# Mutating a minibinder against a bacterial protein-tyrosine-phosphatase

The target is a protein-tyrosine-phosphatase from a Rhodospirillaceae bacterium.

Target sequence: MTVGVLFVCTGNICRSPTAESVFRSLVHDAGLKKEISIESAGIHSYHVGEPPDTRAIQTALSRGYKMVGLSSRRVFERDFHLFDLIIAMDKSHLRHLKAMAPGDTYERVKLFLSFATGMQTSEVPDPYYNNSESFEEVLNLIEKGSIALLKEIQSEYL

Starting binder: GDEFFERFAKVFNLVLNLLVRPIRRIDLDKEDLYIQVIYEDGKFTLIIEYDGEEYAEELTFEEVLKKMKKVFELLDKEEKEAVIEAMKEKL

Here is the predicted structure of the unmutated complex.
């Protein structure tokens, strides 16, 4: 039995596919590849079928994270049943996902940076309309959130 | 023209992603399996990446349509609805 993790942002082209890639790398390095399954999705369908934003791909690749072959998809109702953890990148995503969640699956929806202590922010900002420094900042936050999330999963879900 | 085929490739990539993600979820040895179609310079190219290796095959539009139909038939109801929505938005 595996622990399912779904990262969610607005369009599934910047934040959530980056989180998927970073977290996959951490899970692999920890020897947990067969214990944790990882996907990402978007709240809106506007970008479905598109690869991640090239700026996100380039920033992630510069630190060794691969995002090649990923394609945007929207969140499905079945995701709330298939995934043990549904990870909102910001508070707007959190509200939307909790409103979507059928029945008691509401409890599976968590804010990404809530797992990390000592953070100056609780949200991963949207880099889409911003400069390359924003993509580096987003990646820094995602790395910290991913480390904390993996520790939580090892402690509470495995 | 070319814009239509570019948008069509995006819809087909949605279909391919919906097929591949359950495979990777069930068999985590397939986690590094990626399948995509690109449209570039008047040509469709199917790209399959697995285990650090890449396979690429040029397809005609007819071949893309045939493959898309087969994969679409394998999707569940919610996935089919998502593809139809994407077709309406992009095509």
């Amino acid at each position: 039995m595996t622990v399912g993790v779904l990262f969610v942002c607005t369009g599934n082209i910047c934040r959530s596919p980056t989180a998927e890639s970073v977290f996959r790398s951490l899970v692999h390095d920890a020897g947990l590849k067969k214990e944790i399954s990882i996907e990402s999705a978007g709240i809106h369908s506007y970008h479905v079928g598109e690869p991640p934003d090239t700026r996100a791909i380039q920033t992630a690749l510069s630190r060794g994270y691969k995002m090649v072959g990923l394609s945007s998809r929207r969140v499905f109702e079945r995701d709330f049943h298939l995934f043990d953890l549904i990870i909102a990148m910001d508070k707007s995503h959190l509200r939307h996902l909790k409103a979507m969640a059928p029945g008691d699956t509401y409890e599976r929806v968590k804010l990404f940076l809530s797992f990390a202590t000592g953070m100056q922010t609780s949200e991963v900002p949207d880099p889409y309309y911003n400069n390359s420094e924003s993509f580096e900042e987003v990646l820094n936050l995602i790395e910290k959130g991913s480390i904390a999330l993996l520790k939580e999963i090892q402690s509470e879900y495995l | 023209g070319d814009e239509f085929f570019e948008r069509f490739a995006k819809v087909f990539n949605l279909v391919l992603n919906l097929l591949v993600r359950p495979i990777r979820r069930i068999d985590l040895d397939k986690e590094d399996l990626y399948i995509q179609v690109i449209y570039e310079d008047g040509k469709f190219t199917l790209i399959i990446e697995y285990d650090g290796e890449e396979y690429a095959e040029e397809l005609t539009f007819e071949e893309v349509l045939k493959k898309m139909k087969k994969v679409f038939e394998l999707l569940d109801k919610e996935e089919k609805e998502a593809v139809i929505e994407a077709m309406k938005e992009k095509l």

All structures and binding changes described here are computational predictions, not experimental observations.

## Round 1: A82→Q

Binder A82, in helix 3, rests against target F76. With A82→Q, the modelled complex seems far more tightly bound, and this variant becomes the running best. Glutamine keeps the F76 contact, lies against target R74 and hydrogen-bonds to its backbone. The longer, polar side chain probably reaches a partner that alanine cannot.

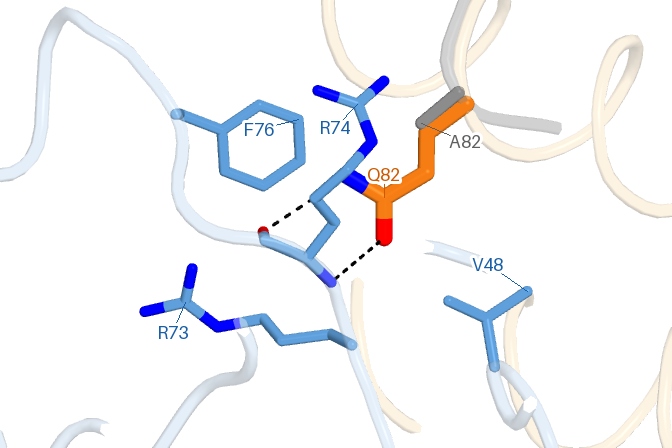
A82→Q near target R74 and F76, with the old side chain in gray, the new one in orange and target residues in blue. Here and below, any dashes link polar atoms that lie close in one sampled model; the text follows the consensus of the predictions, so the two can differ.

## Round 2: R21→Y

Binder R21, in helix 1, forms salt bridges with target E20 and E39 but sits near the like-charged target R73. What R21→Y does is boost predicted binding, and the mutation is carried forward. Tyrosine lies against E39 and R73 and hydrogen-bonds to target R78, while binder R24 picks up a salt bridge to E39. A neutral ring likely suits this patch of mixed charge by removing the repulsion.

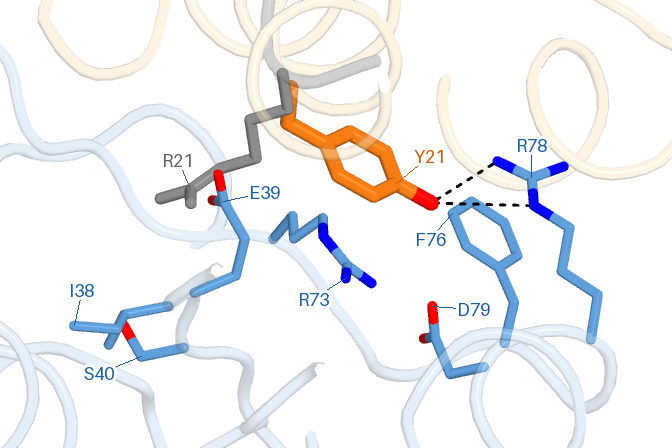
R21→Y with target E39, R73 and R78.

## Round 3: Y34→P

Binder Y34, in strand 1, hydrogen-bonds to target R24 and covers target G69 and L70. The predicted call on Y34→P is that it greatly reduces binding, and the running best stands. The variant has no reliably modelled position on the target. Proline lacks tyrosine's aromatic ring and hydroxyl, and may also distort the strand.

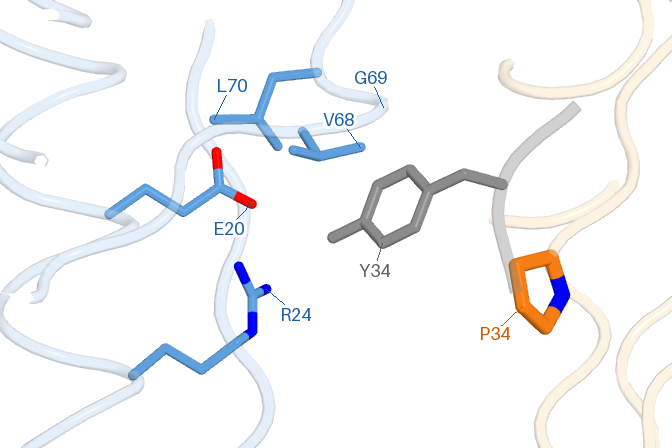
Y34→P with target R24, G69 and L70.

## Round 4: D29→W

Binder D29, in a loop, forms a salt bridge with target K34. The D29→W variant's predicted grip is far looser than before, so it is dropped. No dependable arrangement of the complex emerges. Tryptophan cannot pair with the lysine's charge, and its bulk may fit the loop poorly.

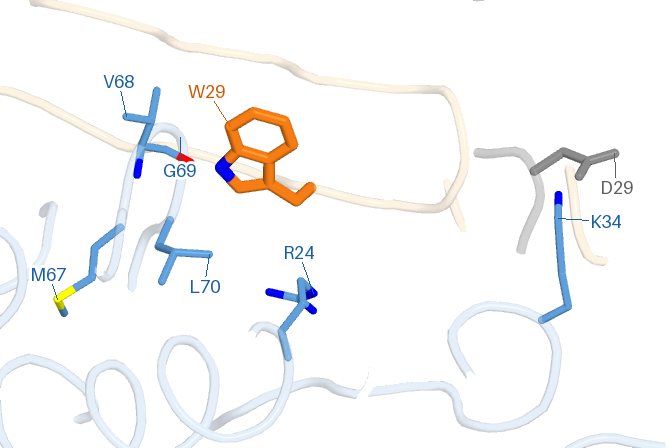
D29→W laid onto the earlier design's pose, with target R24 and K34.

## Round 5: I35→M

Binder I35, in strand 1, makes no lasting contact with the target. With I35→M in place, the target is predicted to be engaged better than by the running best, and the mutation joins Q82 and Y21. Methionine also stays clear of the target. Elsewhere, binder N17 gains contact with target R73 and binder E31 loses its salt bridge to target R24. These shifts do not clearly explain the gain, which may arise from packing within the binder.

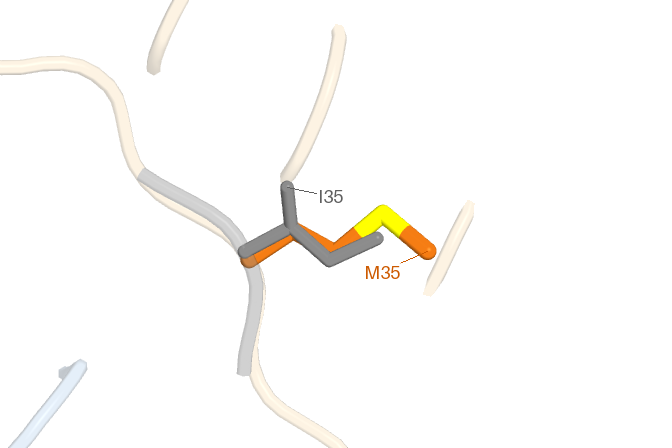
I35→M, with no target residue close enough to be drawn.

## Round 6: Y34→Q

Binder Y34 still bonds to target R24 and lies over target G69 and L70. The binder is modified through Y34→Q, and its predicted affinity falls sharply, so tyrosine stays. Glutamine touches G69 and hydrogen-bonds to the backbone of target V68, but loses R24 and L70. Taken with the proline result, this suggests that the site needs tyrosine's broad ring and distant hydroxyl.

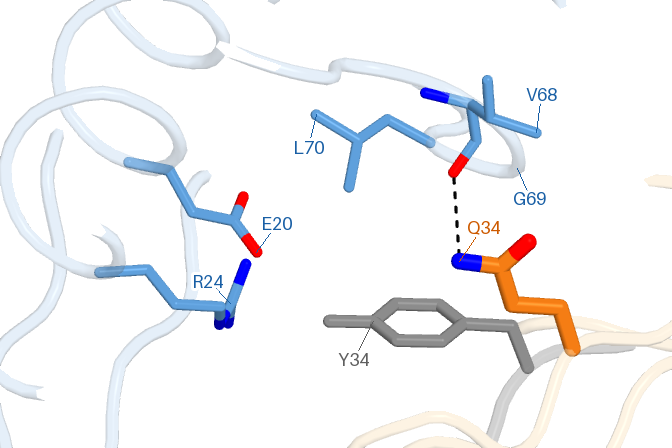
Y34→Q with target R24, V68, G69 and L70.

## Round 7: K90→E

Binder K90, in helix 3, hydrogen-bonds to the backbone of target Y46 and leans on target V48. With K90→E, the modelled complex seems much more loosely bound, and the mutation is discarded. Glutamate only grazes Y46. It cannot donate a hydrogen bond to a backbone carbonyl, and its charge is probably unwelcome near target E50.

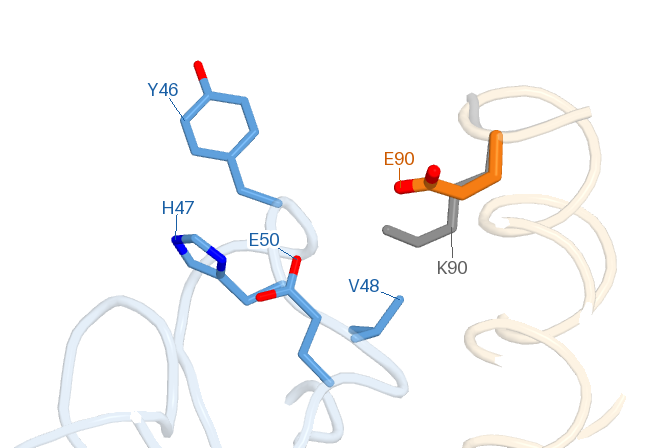
K90→E with target Y46, V48 and E50.

## Round 8: L28→P

Binder L28, in a loop, touches target T2 and K34, and its backbone hydrogen-bonds to K34. The effect of L28→P is to reduce predicted binding, so leucine is retained. Proline still meets K34 but gives up T2 and the hydrogen bond. Its compact ring probably shortens the reach and constrains the loop's backbone.

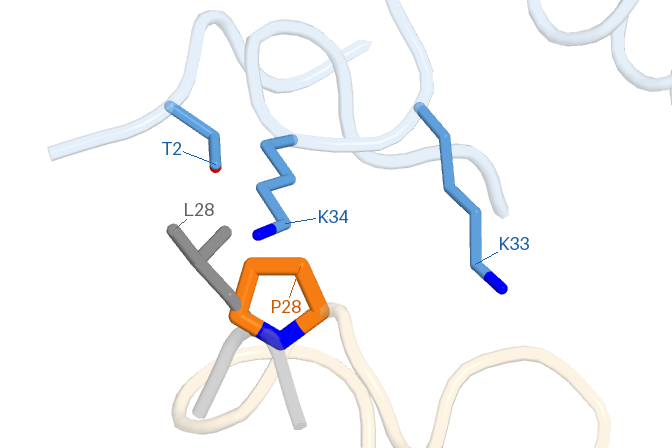
L28→P with target T2, K33 and K34.

## Round 9: K10→Y

Binder K10, in helix 1, lies along target G49 and E50 and forms a salt bridge with E50. For K10→Y, the prediction is reduced binding, and the running best is unchanged. Tyrosine keeps touching both residues and extends to target P51, but the added surface apparently does not repay the lost charge pair.

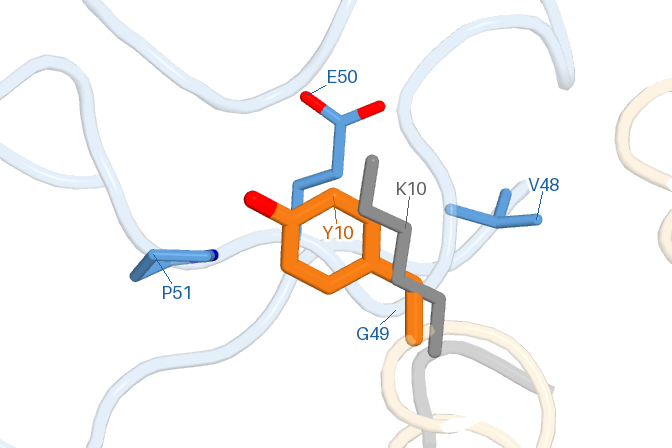
K10→Y with target G49, E50 and P51.

## Round 10: A86→L

Binder A86, in helix 3, only brushes target V48. The A86→L variant's computed grip is much looser than before, and alanine stays. Leucine does settle against V48, but binder K10 loses its salt bridge to target E50 and binder N13 leaves target G49. The larger side chain may wedge this target loop away from helix 1.

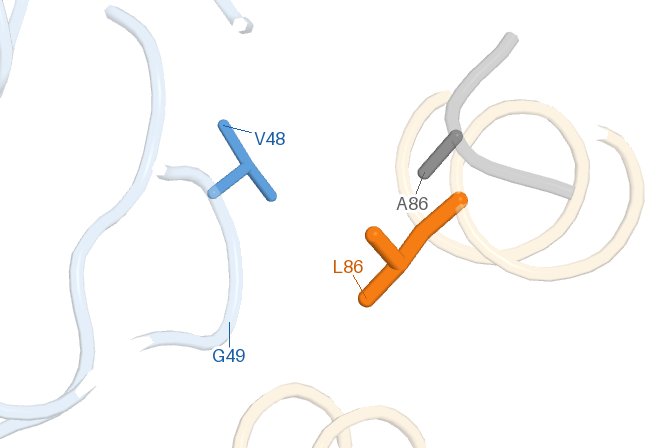
A86→L with target V48 and G49.

## Round 11: E31→I

Binder E31, in a loop, hydrogen-bonds to target H28. With E31→I in place, the modelled binder engages the target far worse than the running best does, and the variant is set aside. Isoleucine only skims target K33, I36 and S37, and binder N13 loses its hold on target G49. A nonpolar side chain likely forfeits the hydrogen bond without finding a pocket in return.

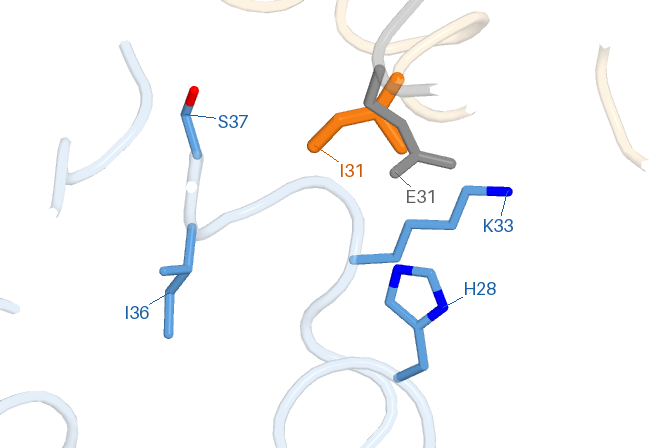
E31→I with target H28, K33, I36 and S37.

## Round 12: P22→G

Binder P22, in helix 1, has a glancing contact with target R78. When P22→G is introduced, predicted affinity falls, so proline is kept. Glycine makes no persistent target contact, and binder K10, N13 and N17 each lose an interaction. So small a direct contact hardly explains the result; glycine's flexibility may instead unsettle the helix.

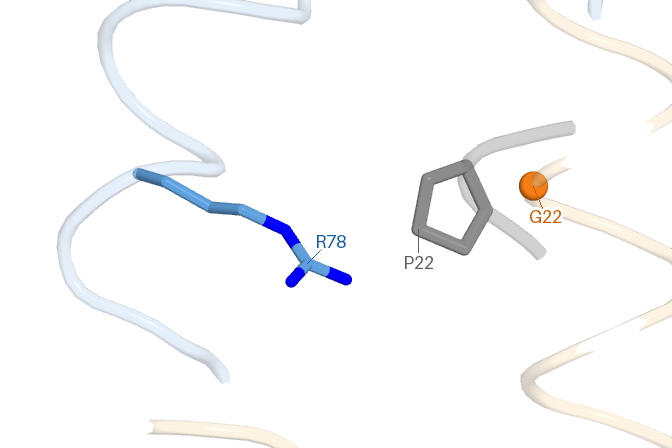
P22→G with target R78.

## Round 13: E85→L

Binder E85, in helix 3, forms a salt bridge with target R74. With E85→L, the predicted complex seems more loosely bound, and the running best holds. Leucine makes only marginal contact with target S45. Leaving the arginine without its acidic partner is the likely cost, though binder K10 also loses its salt bridge to target E50.

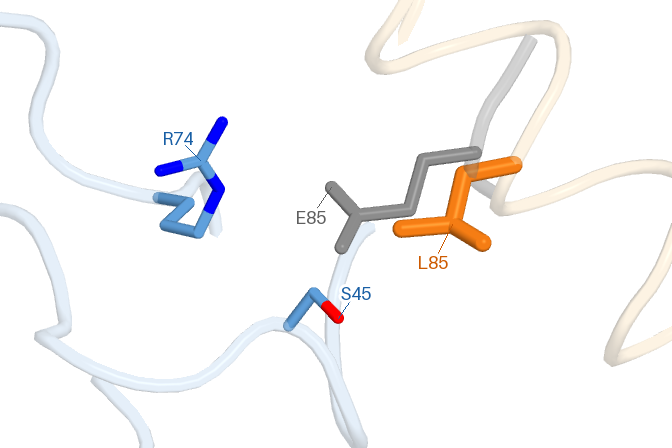
E85→L with target S45 and R74.

## Round 14: N13→L

Binder N13, in helix 1, sits against target G49 and hydrogen-bonds to its backbone. What N13→L does is cut predicted binding severely, and it is not adopted. The variant cannot be placed on the target with confidence. Leucine is similar in size but has no side-chain amide, which suggests that this stretch of target backbone needs a polar partner.

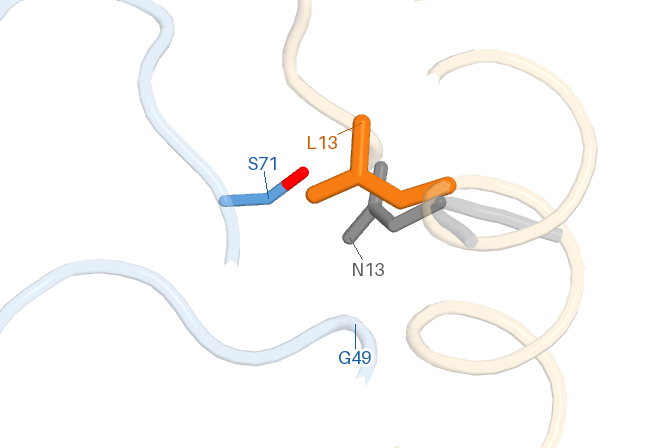
N13→L laid onto the earlier design's pose, with target G49 and S71.

## Round 15: N17→E

Binder N17, in helix 1, hydrogen-bonds to the backbone of target S71 and touches target R73. The computed verdict on N17→E is reduced binding, so asparagine remains. Glutamate contacts S71 and R73 but loses the hydrogen bond and brings a negative charge close to target E39. Repulsion there probably outweighs any attraction to the arginine.

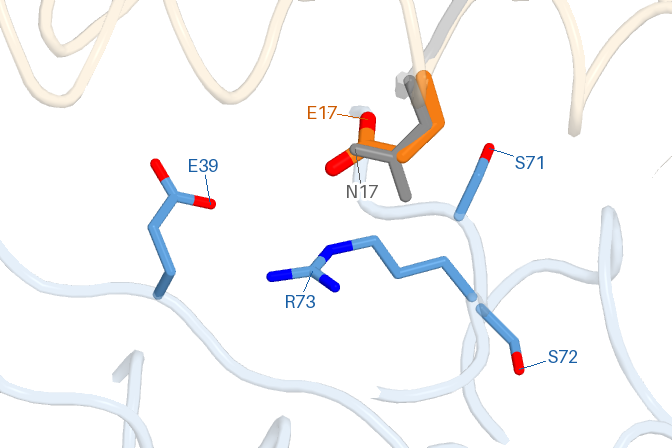
N17→E with target E39, S71 and R73.

## Round 16: E79→F

Binder E79, in helix 3, lies against target F76 and R78 and forms a salt bridge with R78. The E79→F variant's predicted grip is far looser than before, and glutamate is kept. Phenylalanine touches the same residues without the salt bridge, and binder Y21 loses its hydrogen bond to R78. Aromatic contact appears to be a poor substitute for this polar network.

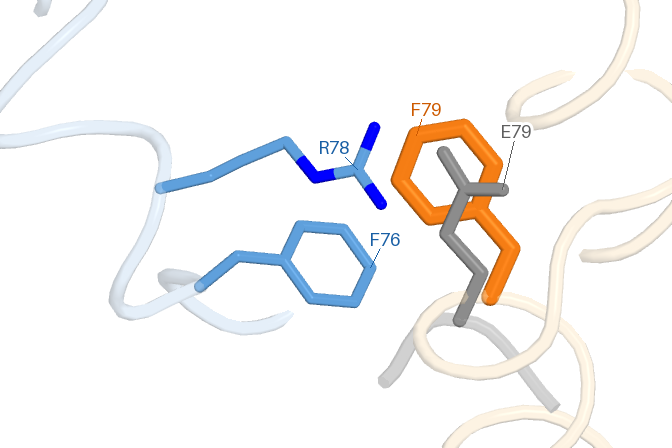
E79→F with target F76 and R78.

## The final design

The best design overall carries A82→Q, R21→Y and I35→M. It is predicted to bind far better than the starting binder, with a confidently modelled interface.

Final binder: GDEFFERFAKVFNLVLNLLVYPIRRIDLDKEDLYMQVIYEDGKFTLIIEYDGEEYAEELTFEEVLKKMKKVFELLDKEEKEQVIEAMKEKL

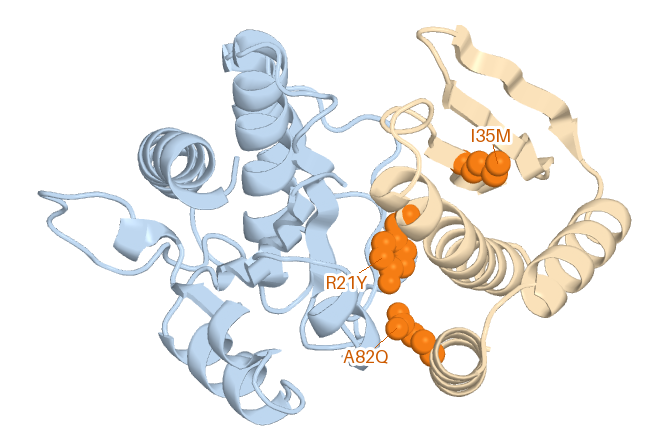
The whole final complex, with the target in pale blue, the binder in pale orange and the side chains that differ from the start as orange spheres.

## What this target wants from a binder

The predictions favor complementary charges: binder K10 opposite target E50, and acidic binder D29, E79 and E85 opposite target K34, R78 and R74. They also favor hydrogen bonds to the target's backbone, from binder N13, N17, Q82 and K90 to target G49, S71, R74 and Y46, respectively.

Tyrosine is preferred at binder positions 21 and 34, where it combines broad contact with hydrogen bonding. The binder's loop does best with L28 against target T2 and K34, and E31 bonded to target H28. Away from direct contact, methionine is favored over isoleucine at binder position 35.

The predictions argue against trading these charge pairs and hydrogen bonds for hydrophobic bulk, or placing acids at binder positions 17 and 90. They also disfavor a larger residue at position 86, glycine in place of P22, and proline at positions 28 and 34.